# Stepwise mutation of a nanobody against an Nmd3 domain protein

The target is the Nmd3 N-terminal domain-containing protein from Nanoarchaeota.

Target sequence: MKYRRTCANCGKETDRLYDNLCEECYRKSKEEGGIFIKKIKICKYCGKVFYKNKKIDYKKIEDLIVPNKTKIEYIVCEDCKKAISTDYNTIIQIRNIEESEMEEMINLFKKIGYIKKLEELNNNSIDIYILSDTRIIRKHLKDIKRRGFDIKVSRKVKGYDRQHGRKMYYLTILLYRKYL

Starting nanobody, numbered sequentially along the chain: QVQLVESGGGVVQTGDSLMLSCTVSGHIWSINAIGWFRQTPRKQREFVAAIFVETGIAIYGNSVKGRFTVSRDNAKNMVYLRMNSLKPEDTAVYFCAVGTLQFLSALDPDDYDYWGQGTQVTVSS

Structure prediction before any mutation:
Amino acid sequence: MKYRRTCANCGKETDRLYDNLCEECYRKSKEEGGIFIKKIKICKYCGKVFYKNKKIDYKKIEDLIVPNKTKIEYIVCEDCKKAISTDYNTIIQIRNIEESEMEEMINLFKKIGYIKKLEELNNNSIDIYILSDTRIIRKHLKDIKRRGFDIKVSRKVKGYDRQHGRKMYYLTILLYRKYL
Amino acid sequence: QVQLVESGGGVVQTGDSLMLSCTVSGHIWSINAIGWFRQTPRKQREFVAAIFVETGIAIYGNSVKGRFTVSRDNAKNMVYLRMNSLKPEDTAVYFCAVGTLQFLSALDPDDYDYWGQGTQVTVSS
Repeated sequence: MKYRRTCANCGKETDRLYDNLCEECYRKSKEEGGIFIKKIKICKYCGKVFYKNKKIDYKKIEDLIVPNKTKIEYIVCEDCKKAISTDYNTIIQIRNIEESEMEEMINLFKKIGYIKKLEELNNNSIDIYILSDTRIIRKHLKDIKRRGFDIKVSRKVKGYDRQHGRKMYYLTILLYRKYL
Repeated sequence: QVQLVESGGGVVQTGDSLMLSCTVSGHIWSINAIGWFRQTPRKQREFVAAIFVETGIAIYGNSVKGRFTVSRDNAKNMVYLRMNSLKPEDTAVYFCAVGTLQFLSALDPDDYDYWGQGTQVTVSS
């Protein structure tokens, strides 16, 4: 049975590794001042980092970044392109929230959609205009109810999509805390 | 309320290093990026550098790439701009700014919500 090892740098299959590298990459690393990442892309809108077309945690590759050798390309990632080009489809109306909970709630919605606008009504009330998938929002409603919120959902016609010949809708979700 | 306070400005010579700091205080519900901008008389504010809070990634303007480094102290909500190999062209008032929404450009000063008062950096030949 042949077992082939994979080079950590180029992905070449080989019978032998030198410090986790194929012989060619190993020799090159000794001649050119080491192994480094040649190119990364950074979204100029949200700071997400991409390596080989995949989102990656920068901390995992930080040691392989060489300021004079690693090319950095600033891009607009697909998530930000969607957020820029697509209007909100949902309004989250939060009422009677504790001031200390406001940031946590906003961070929750940042994870499940793109916040297009934040409109503070007072220290305990905010409207969040968001672009999100309704199915994802519904997955989180159970947790929101556990925080003590009642939930009222309504749906209104937003406009007409001429390209697809159909109505477009707002979703309005009222989150209000029961007072006891 | 929200306050951004820059410190560390001053007069230095060509080739010197200088470190600016920015303290962010007050109630800010969400921070996407903390940026550094600079301005000379009769010119618009120029993007210098920014750091994204979620990822810890920094981005730089072309005129300062390789010479300046931005970093953040997560525990103290402070941001630093280390300026190496300073040139007379780096002479400006330096401003710290906070941007709250990720779908607005970190390069565009109009997309930042809170600003400091600025600190003067002067580089003598």

All structures and effects on binding described here are computed by a model rather than measured.

Step 1. The binder receives Glu54→Gly + Ala58→Met + Ser105→Asp. In CDR2, Glu54 has no lasting partner and Ala58 grazes target Ile42, while Ser105 in CDR3 rests on target Tyr45. The variant is expected to be a far weaker binder, so the starting design remains the parent sequence. The model cannot place it reliably on the target, leaving no contacts to show which mutation is responsible.

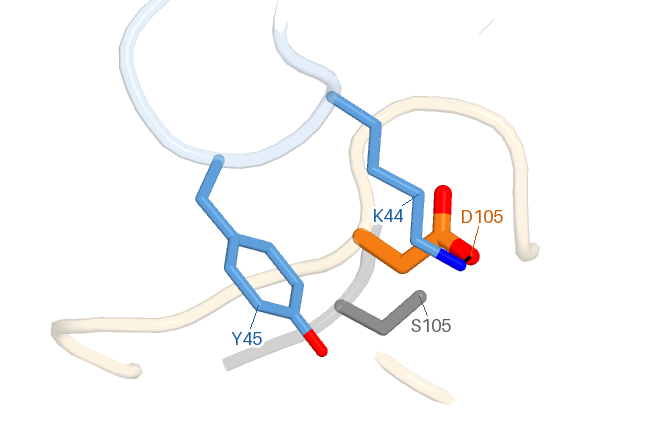
Ser105→Asp beside target Lys44 and Tyr45, with the old side chain in gray, the new one in orange and target residues in blue. Throughout, dashed lines are the polar contacts of just the one model drawn; the text follows the consensus of the predictions, so the two can differ.

Step 2. Glu54→Gly + Ser105→Asp changes the same free glutamate and the serine on target Tyr45, leaving binder Ala58 alone. The predicted loss is again large, and the pair is dropped. No dependable pose emerges, so the methionine was not needed for the loss. Glycine may make CDR2 too flexible, but this step cannot separate the two mutations.

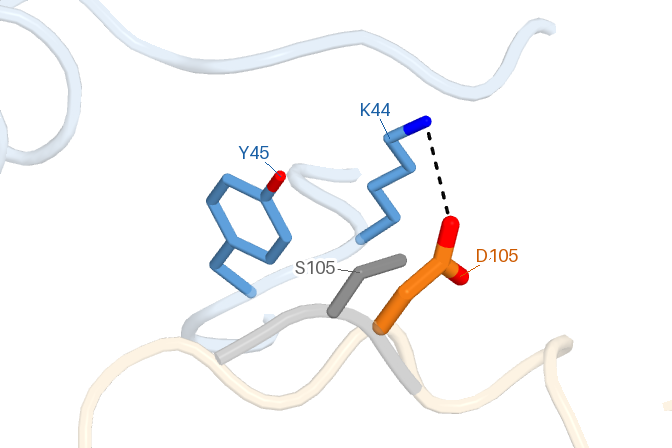
Ser105→Asp, shown with target Lys44 and Tyr45.

Step 3. Ile57→Leu + Leu101→Arg + Leu107→Gly replaces three hydrophobic contacts. Ile57 in CDR2 lies against target Ile42, Val49 and Tyr58; in CDR3, Leu101 meets target Leu118 and Leu107 meets target Lys44. By the model, the variant is about as likely to bind, and the parent sequence stays. The nanobody sits differently: its Leu57 only brushes target Ile42, Arg101 has no steady partner, and Gly107 forms a main-chain hydrogen bond with target Pro67. The tie therefore says little about these positions in the original pose.

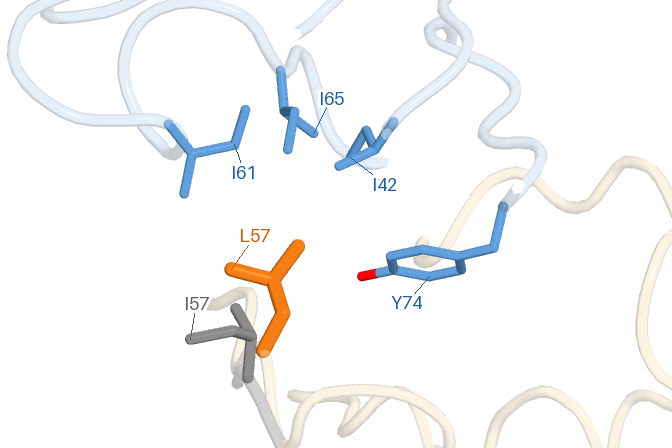
Ile57→Leu with target Ile42, Ile61, Ile65 and Tyr74, the old binder overlaid on the new pose.

Step 4. Next comes Ser30→Lys + Phe52→Trp + Ile59→Leu. Ser30 in CDR1 hydrogen-bonds to target Lys110. In CDR2, Phe52 covers the target stretch from Lys44 to Gly47, and Ile59 touches target Ile42, Lys44 and Tyr74. The combination is expected to hurt and is not kept. Its placement is uncertain, but a lysine facing target Lys110 could be repelled, and tryptophan may be too large for the phenylalanine's place.

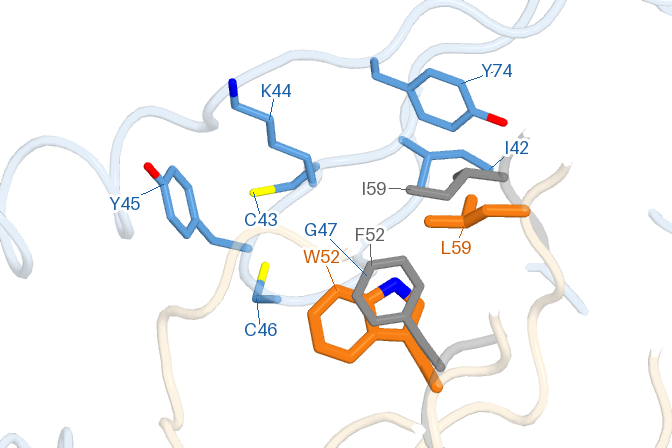
Phe52→Trp + Ile59→Leu with target Ile42 through Gly47 and Tyr74.

Step 5. Phe52→Met + Gln102→Trp alters the ring over target Lys44 to Gly47 and a CDR3 glutamine that lightly touches target Tyr45, Cys46, Cys80 and Tyr114. A large predicted loss leaves the parent sequence unchanged. The model settles on no clear binding mode. Both replacements of binder Phe52 have accompanied losses, suggesting that its flat ring suits this stretch, although neither was tested alone.

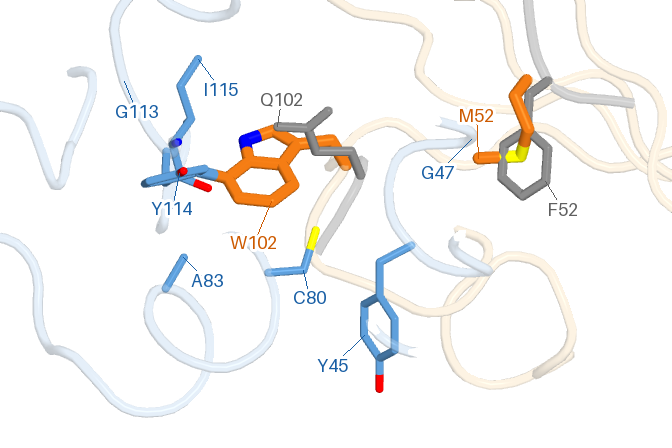
Phe52→Met + Gln102→Trp near target Tyr45, Gly47, Cys80 and Tyr114.

Step 6. Trp29→Phe + Ser30→Arg + Ser105→Asp spans CDR1 and CDR3. Trp29 lies on target Met102, Ile106 and Glu120, Ser30 bonds to target Lys110, and Ser105 contacts target Tyr45. The model finds this variant far less likely to bind, and it is set aside. Without a trustworthy pose, any explanation is tentative: the smaller ring may cover less of the target helix, and arginine may bring positive charge too near target Lys110.

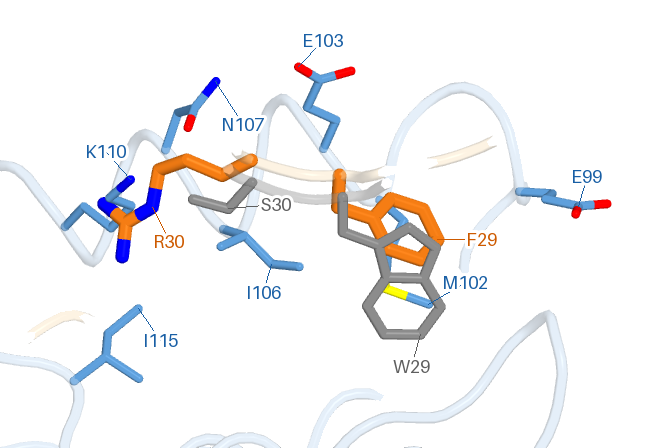
Trp29→Phe + Ser30→Arg overlaid on the earlier pose, near target Met102, Glu103, Ile106 and Lys110.

Step 7. Leu107→Met changes a single CDR3 residue that leans on target Lys44. It is expected to help and enters the parent sequence. The methionine keeps that contact and also reaches target Tyr74. Its longer, unbranched side chain probably bridges the lysine's hydrocarbon stem and the aromatic ring more easily than leucine can.

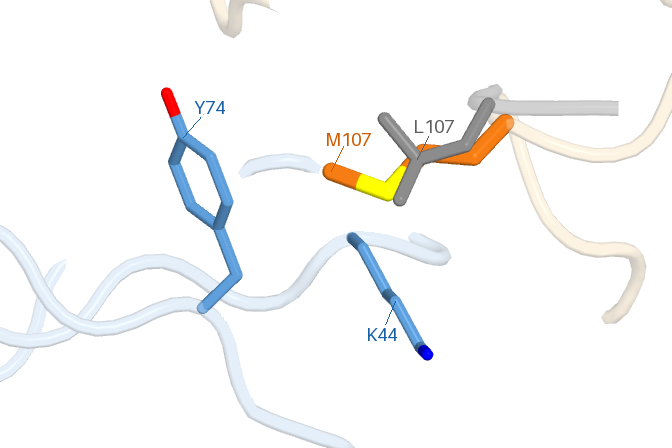
Leu107→Met with target Lys44 and Tyr74.

Step 8. Ser105→Asp is now made alone, at the serine resting on target Tyr45. Predicted binding is essentially unchanged, so the parent sequence keeps serine. The aspartate still touches target Tyr45 and adds packing and a salt bridge with target Lys44. The cost of stripping water from the two charges may offset their attraction. Its tolerance here suggests that the earlier losses depended on its companion mutations, though the parent sequence has since changed.

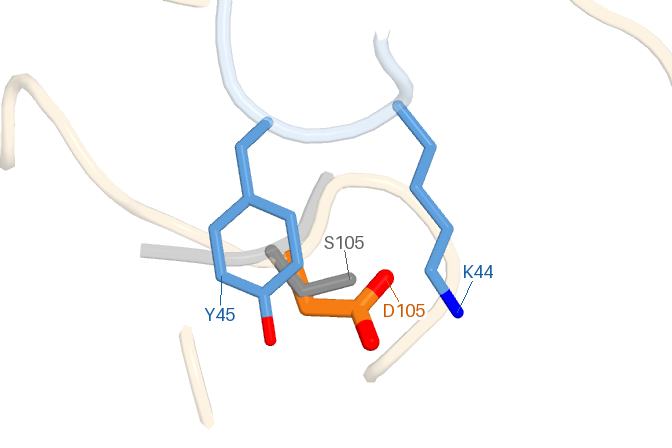
Ser105→Asp next to target Lys44 and Tyr45.

Step 9. Ser30→Asp + Ser105→Leu replaces the serines that meet target Lys110 and Tyr45, respectively. The pair is expected to hurt badly and is discarded. No reliable complex is predicted, so contacts cannot explain the result. An acid near target Lys110 looks attractive on paper, but either site may have trouble fitting its new side chain.

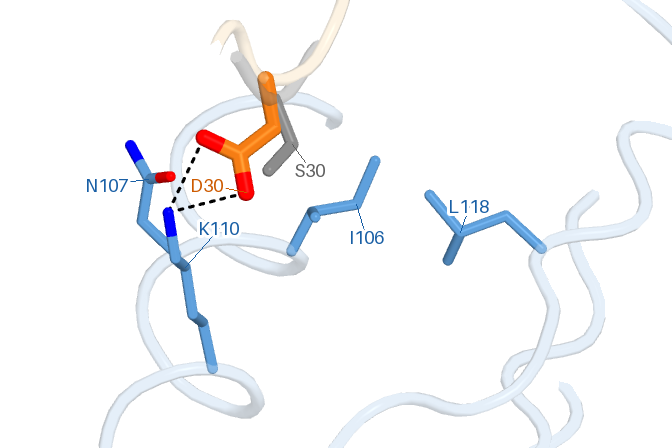
Ser30→Asp with target Ile106, Asn107, Lys110 and Leu118.

Step 10. Ile57→Ala + Ser105→Asp trims the isoleucine lying on target Ile42, Val49 and Tyr58 and revisits the serine on target Tyr45. The result is expected to be a stronger binder, and both mutations are carried forward. Ala57 retains only target Tyr58, Asp105 forms its salt bridge with target Lys44, and binder His27 gains packing and a hydrogen bond with target Glu99. Since aspartate alone was neutral in the same parent sequence, alanine makes the difference, by itself or in concert with it. A smaller side chain may let the nanobody settle more comfortably.

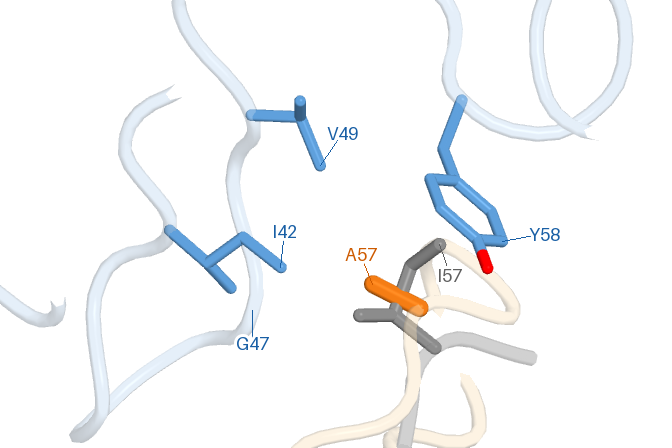
Ile57→Ala with target Ile42, Gly47, Val49 and Tyr58.

Step 11. Gln102→Gly + Phe103→Pro reshapes the middle of CDR3. In the parent sequence, Gln102 skims target Tyr45, Cys46 and Cys80, while Phe103 sits against target Cys80, Ala83 and Tyr114. This is a predicted gain, and the pair is kept. Gly102 makes a main-chain hydrogen bond with target Ile115, and Pro103 lies on target Tyr114 and Lys116. Flexible glycine beside rigid proline may allow a turn that fits this target strand. The gain comes even though binder Trp29, Ser30 and Asn32 lose their hydrogen bonds to target Glu120, Lys110 and Tyr45, respectively.

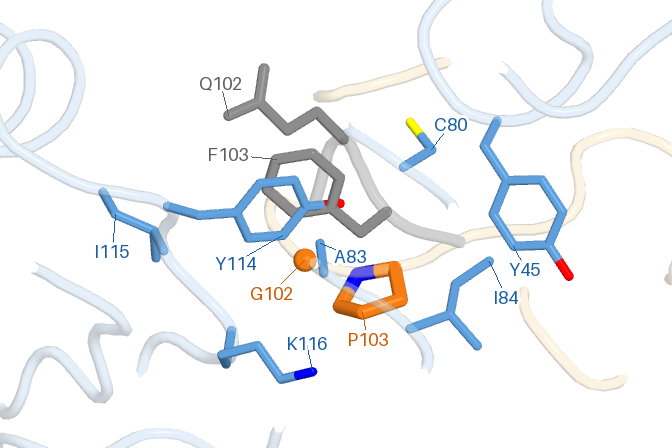
Gln102→Gly + Phe103→Pro near target Cys80, Ala83, Tyr114, Ile115 and Lys116.

Step 12. Asp105→Ser restores the original residue where aspartate touches target Tyr45 and pairs with target Lys44. By the model, the revertant is less likely to bind, so aspartate stays. Serine holds on to the tyrosine but loses the lysine entirely. The salt bridge appears to matter more now than in step 8, a reminder that a mutation's value can depend on the surrounding sequence.

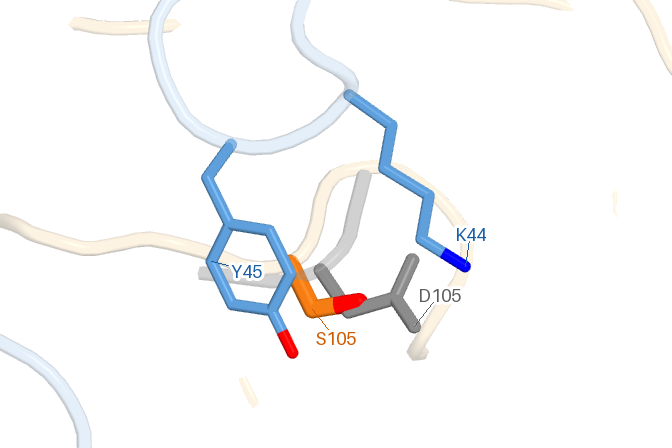
Asp105→Ser with target Lys44 and Tyr45.

Step 13. Ala58→Pro + Gly99→Leu + Leu104→Gly changes three residues with little direct contact. Ala58 grazes target Ile42; in CDR3, Gly99 has no regular partner and Leu104 brushes target Lys44 and Tyr45. Together they are expected to help, and all three join the parent sequence. Pro58 now rests on target Tyr58, while Leu99 and Gly104 touch no more than their predecessors. Binder Asn32 regains its bond to the target Tyr45 backbone, but Ile59 leaves target Lys44 and Gly102 loses its bond to target Ile115. These exchanges do not clearly explain the gain; with glycine or proline involved in every mutation, loop shape is a plausible cause.

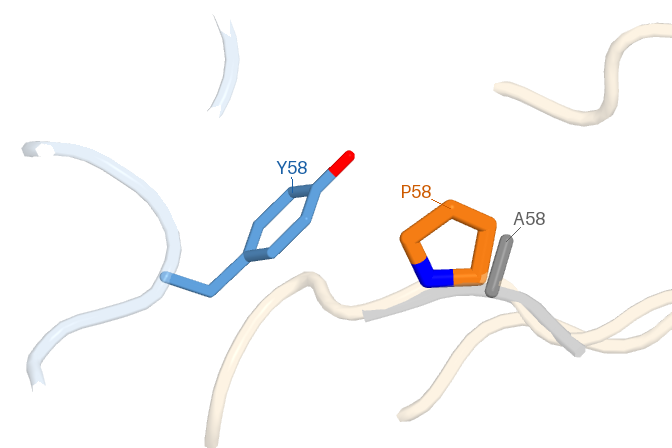
Ala58→Pro with target Tyr58.

Step 14. His27→Tyr + Ala106→Leu acts on two hydrogen-bonding residues. His27 in CDR1 now lies against and bonds to target Glu120, and Ala106 in CDR3 pairs backbone to backbone with target Lys44. A much weaker binder is expected, and the parent sequence stands. The pose shifts, leaving Tyr27 without a steady partner and Leu106 only skimming target Lys44 and Tyr45. New bonds form to target Tyr74 and Asn68, but binder Gln1 loses its bond to target Glu120, Trp29 leaves target Ile126, and Glu54 loses a salt bridge it had acquired with target Lys110. Added bulk at either site may push the binder out of register.

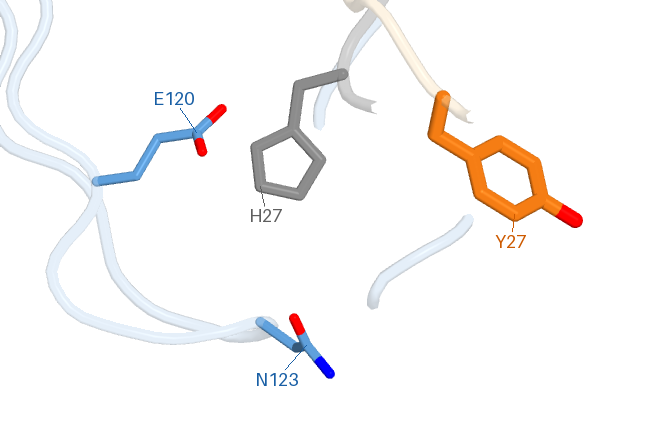
His27→Tyr with target Glu120 and Asn123.

Step 15. Gly56→Val + Pro58→Met returns to CDR2, where Gly56 lightly touches target Tyr58 and Lys59 and Pro58 rests on that same tyrosine. Neither gain nor loss is predicted, and the mutations are not adopted. Val56 packs against target Lys59, whereas Met58 makes only glancing contact with target Ile42 and Tyr58. Elsewhere, binder Met107 regains target Lys44 and Pro103 loses target Ile84, so the changes may simply cancel.

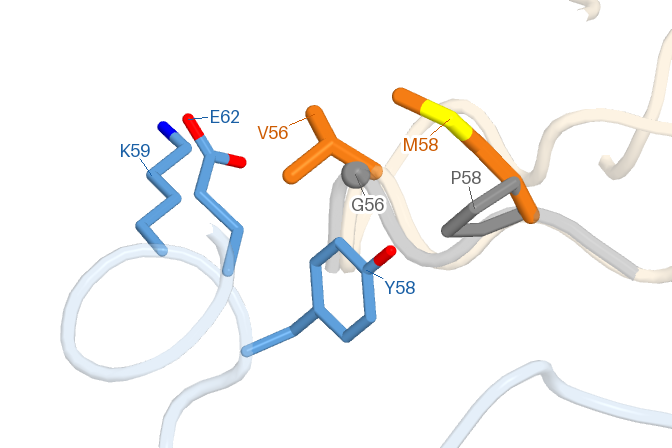
Gly56→Val + Pro58→Met with target Tyr58, Lys59 and Glu62.

Step 16. Gly104→Ser + Asp105→Asn changes two neighbors facing target Lys44 and Tyr45. The glycine just reaches them, while the aspartate contacts both and pairs with the lysine's charge. The outcome is a predicted loss, and neither is kept. Ser104 adds no contact, Asn105 retains only the tyrosine, and binder His27 swaps target Glu120 for Glu99 as nearby hydrogen bonds rearrange. Asparagine resembles aspartate in size but is neutral, so this result, read with step 12, points to the charge as the useful feature.

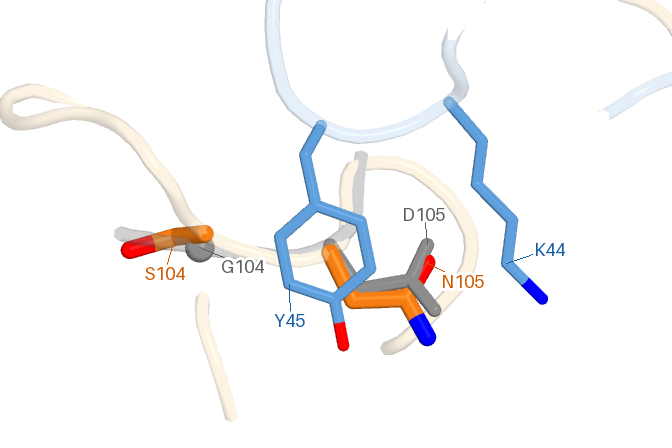
Gly104→Ser + Asp105→Asn with target Lys44 and Tyr45.

Step 17. Asn32→Val replaces the CDR1 amide that hydrogen-bonds to the backbone of target Tyr45. The mutation is expected to hurt, so asparagine remains. Valine only grazes the tyrosine, and binder Glu54 loses its salt bridge with target Lys110. A nonpolar side chain cannot supply the hydrogen bond, which may also help hold neighboring CDR2 in position.

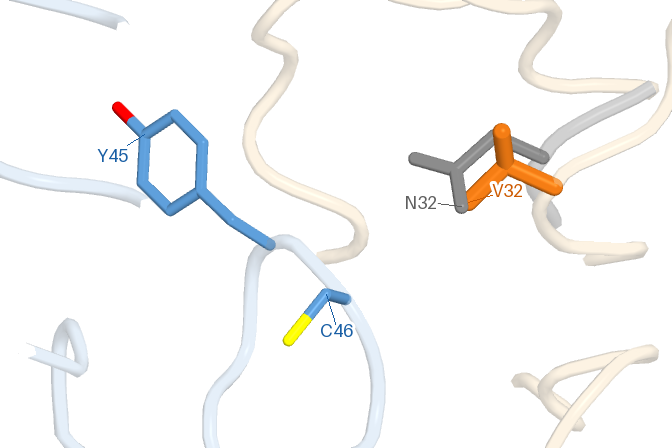
Asn32→Val with target Tyr45 and Cys46.

The best design is the parent sequence reached in step 13, carrying Ile57→Ala + Ala58→Pro + Gly99→Leu + Gln102→Gly + Phe103→Pro + Leu104→Gly + Ser105→Asp + Leu107→Met. It is expected to be a far stronger binder than the starting nanobody, and its interface is modelled with confidence.

Final sequence: QVQLVESGGGVVQTGDSLMLSCTVSGHIWSINAIGWFRQTPRKQREFVAAIFVETGAPIYGNSVKGRFTVSRDNAKNMVYLRMNSLKPEDTAVYFCAVLTLGPGDAMDPDDYDYWGQGTQVTVSS

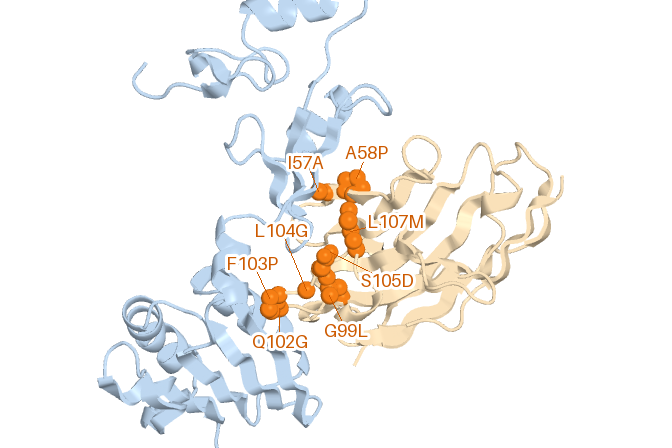
The final complex, with the target in pale blue, the binder in pale orange and side chains that differ from the start as orange spheres.

The predictions favor a binder that surrounds the target stretch from Lys44 to Gly47. Binder Phe52 lays a ring across it, Asn32, Thr55 and the main chain of Ala106 hydrogen-bond to its backbone, and Asp105 offers a negative charge to the lysine. Nearby, they favor compact binder residues, Ala57 and Pro58, against target Tyr58, and hydrophobic Ile59 and Met107 against target Tyr74, which also bonds to the backbone of binder Tyr60.

On the other side of the site, the favored design spreads a large aromatic, Trp29, over target Met102, Ile106, Leu118 and Ile126. Binder Leu101 and Pro103 add nonpolar cover along the target strand from Tyr114 to Leu118, while His27 and Glu54 provide polar partners for target Glu120 and Lys110.

The predictions disfavor removing the hydrogen bond at binder position 32 or, in the later designs, the charge at 105. Losses also accompany charged residues at binder position 30, replacements of Trp29 or Phe52, glycine at 54, and added bulk at 27 and 106, though these were tested only in combinations and their individual effects remain uncertain.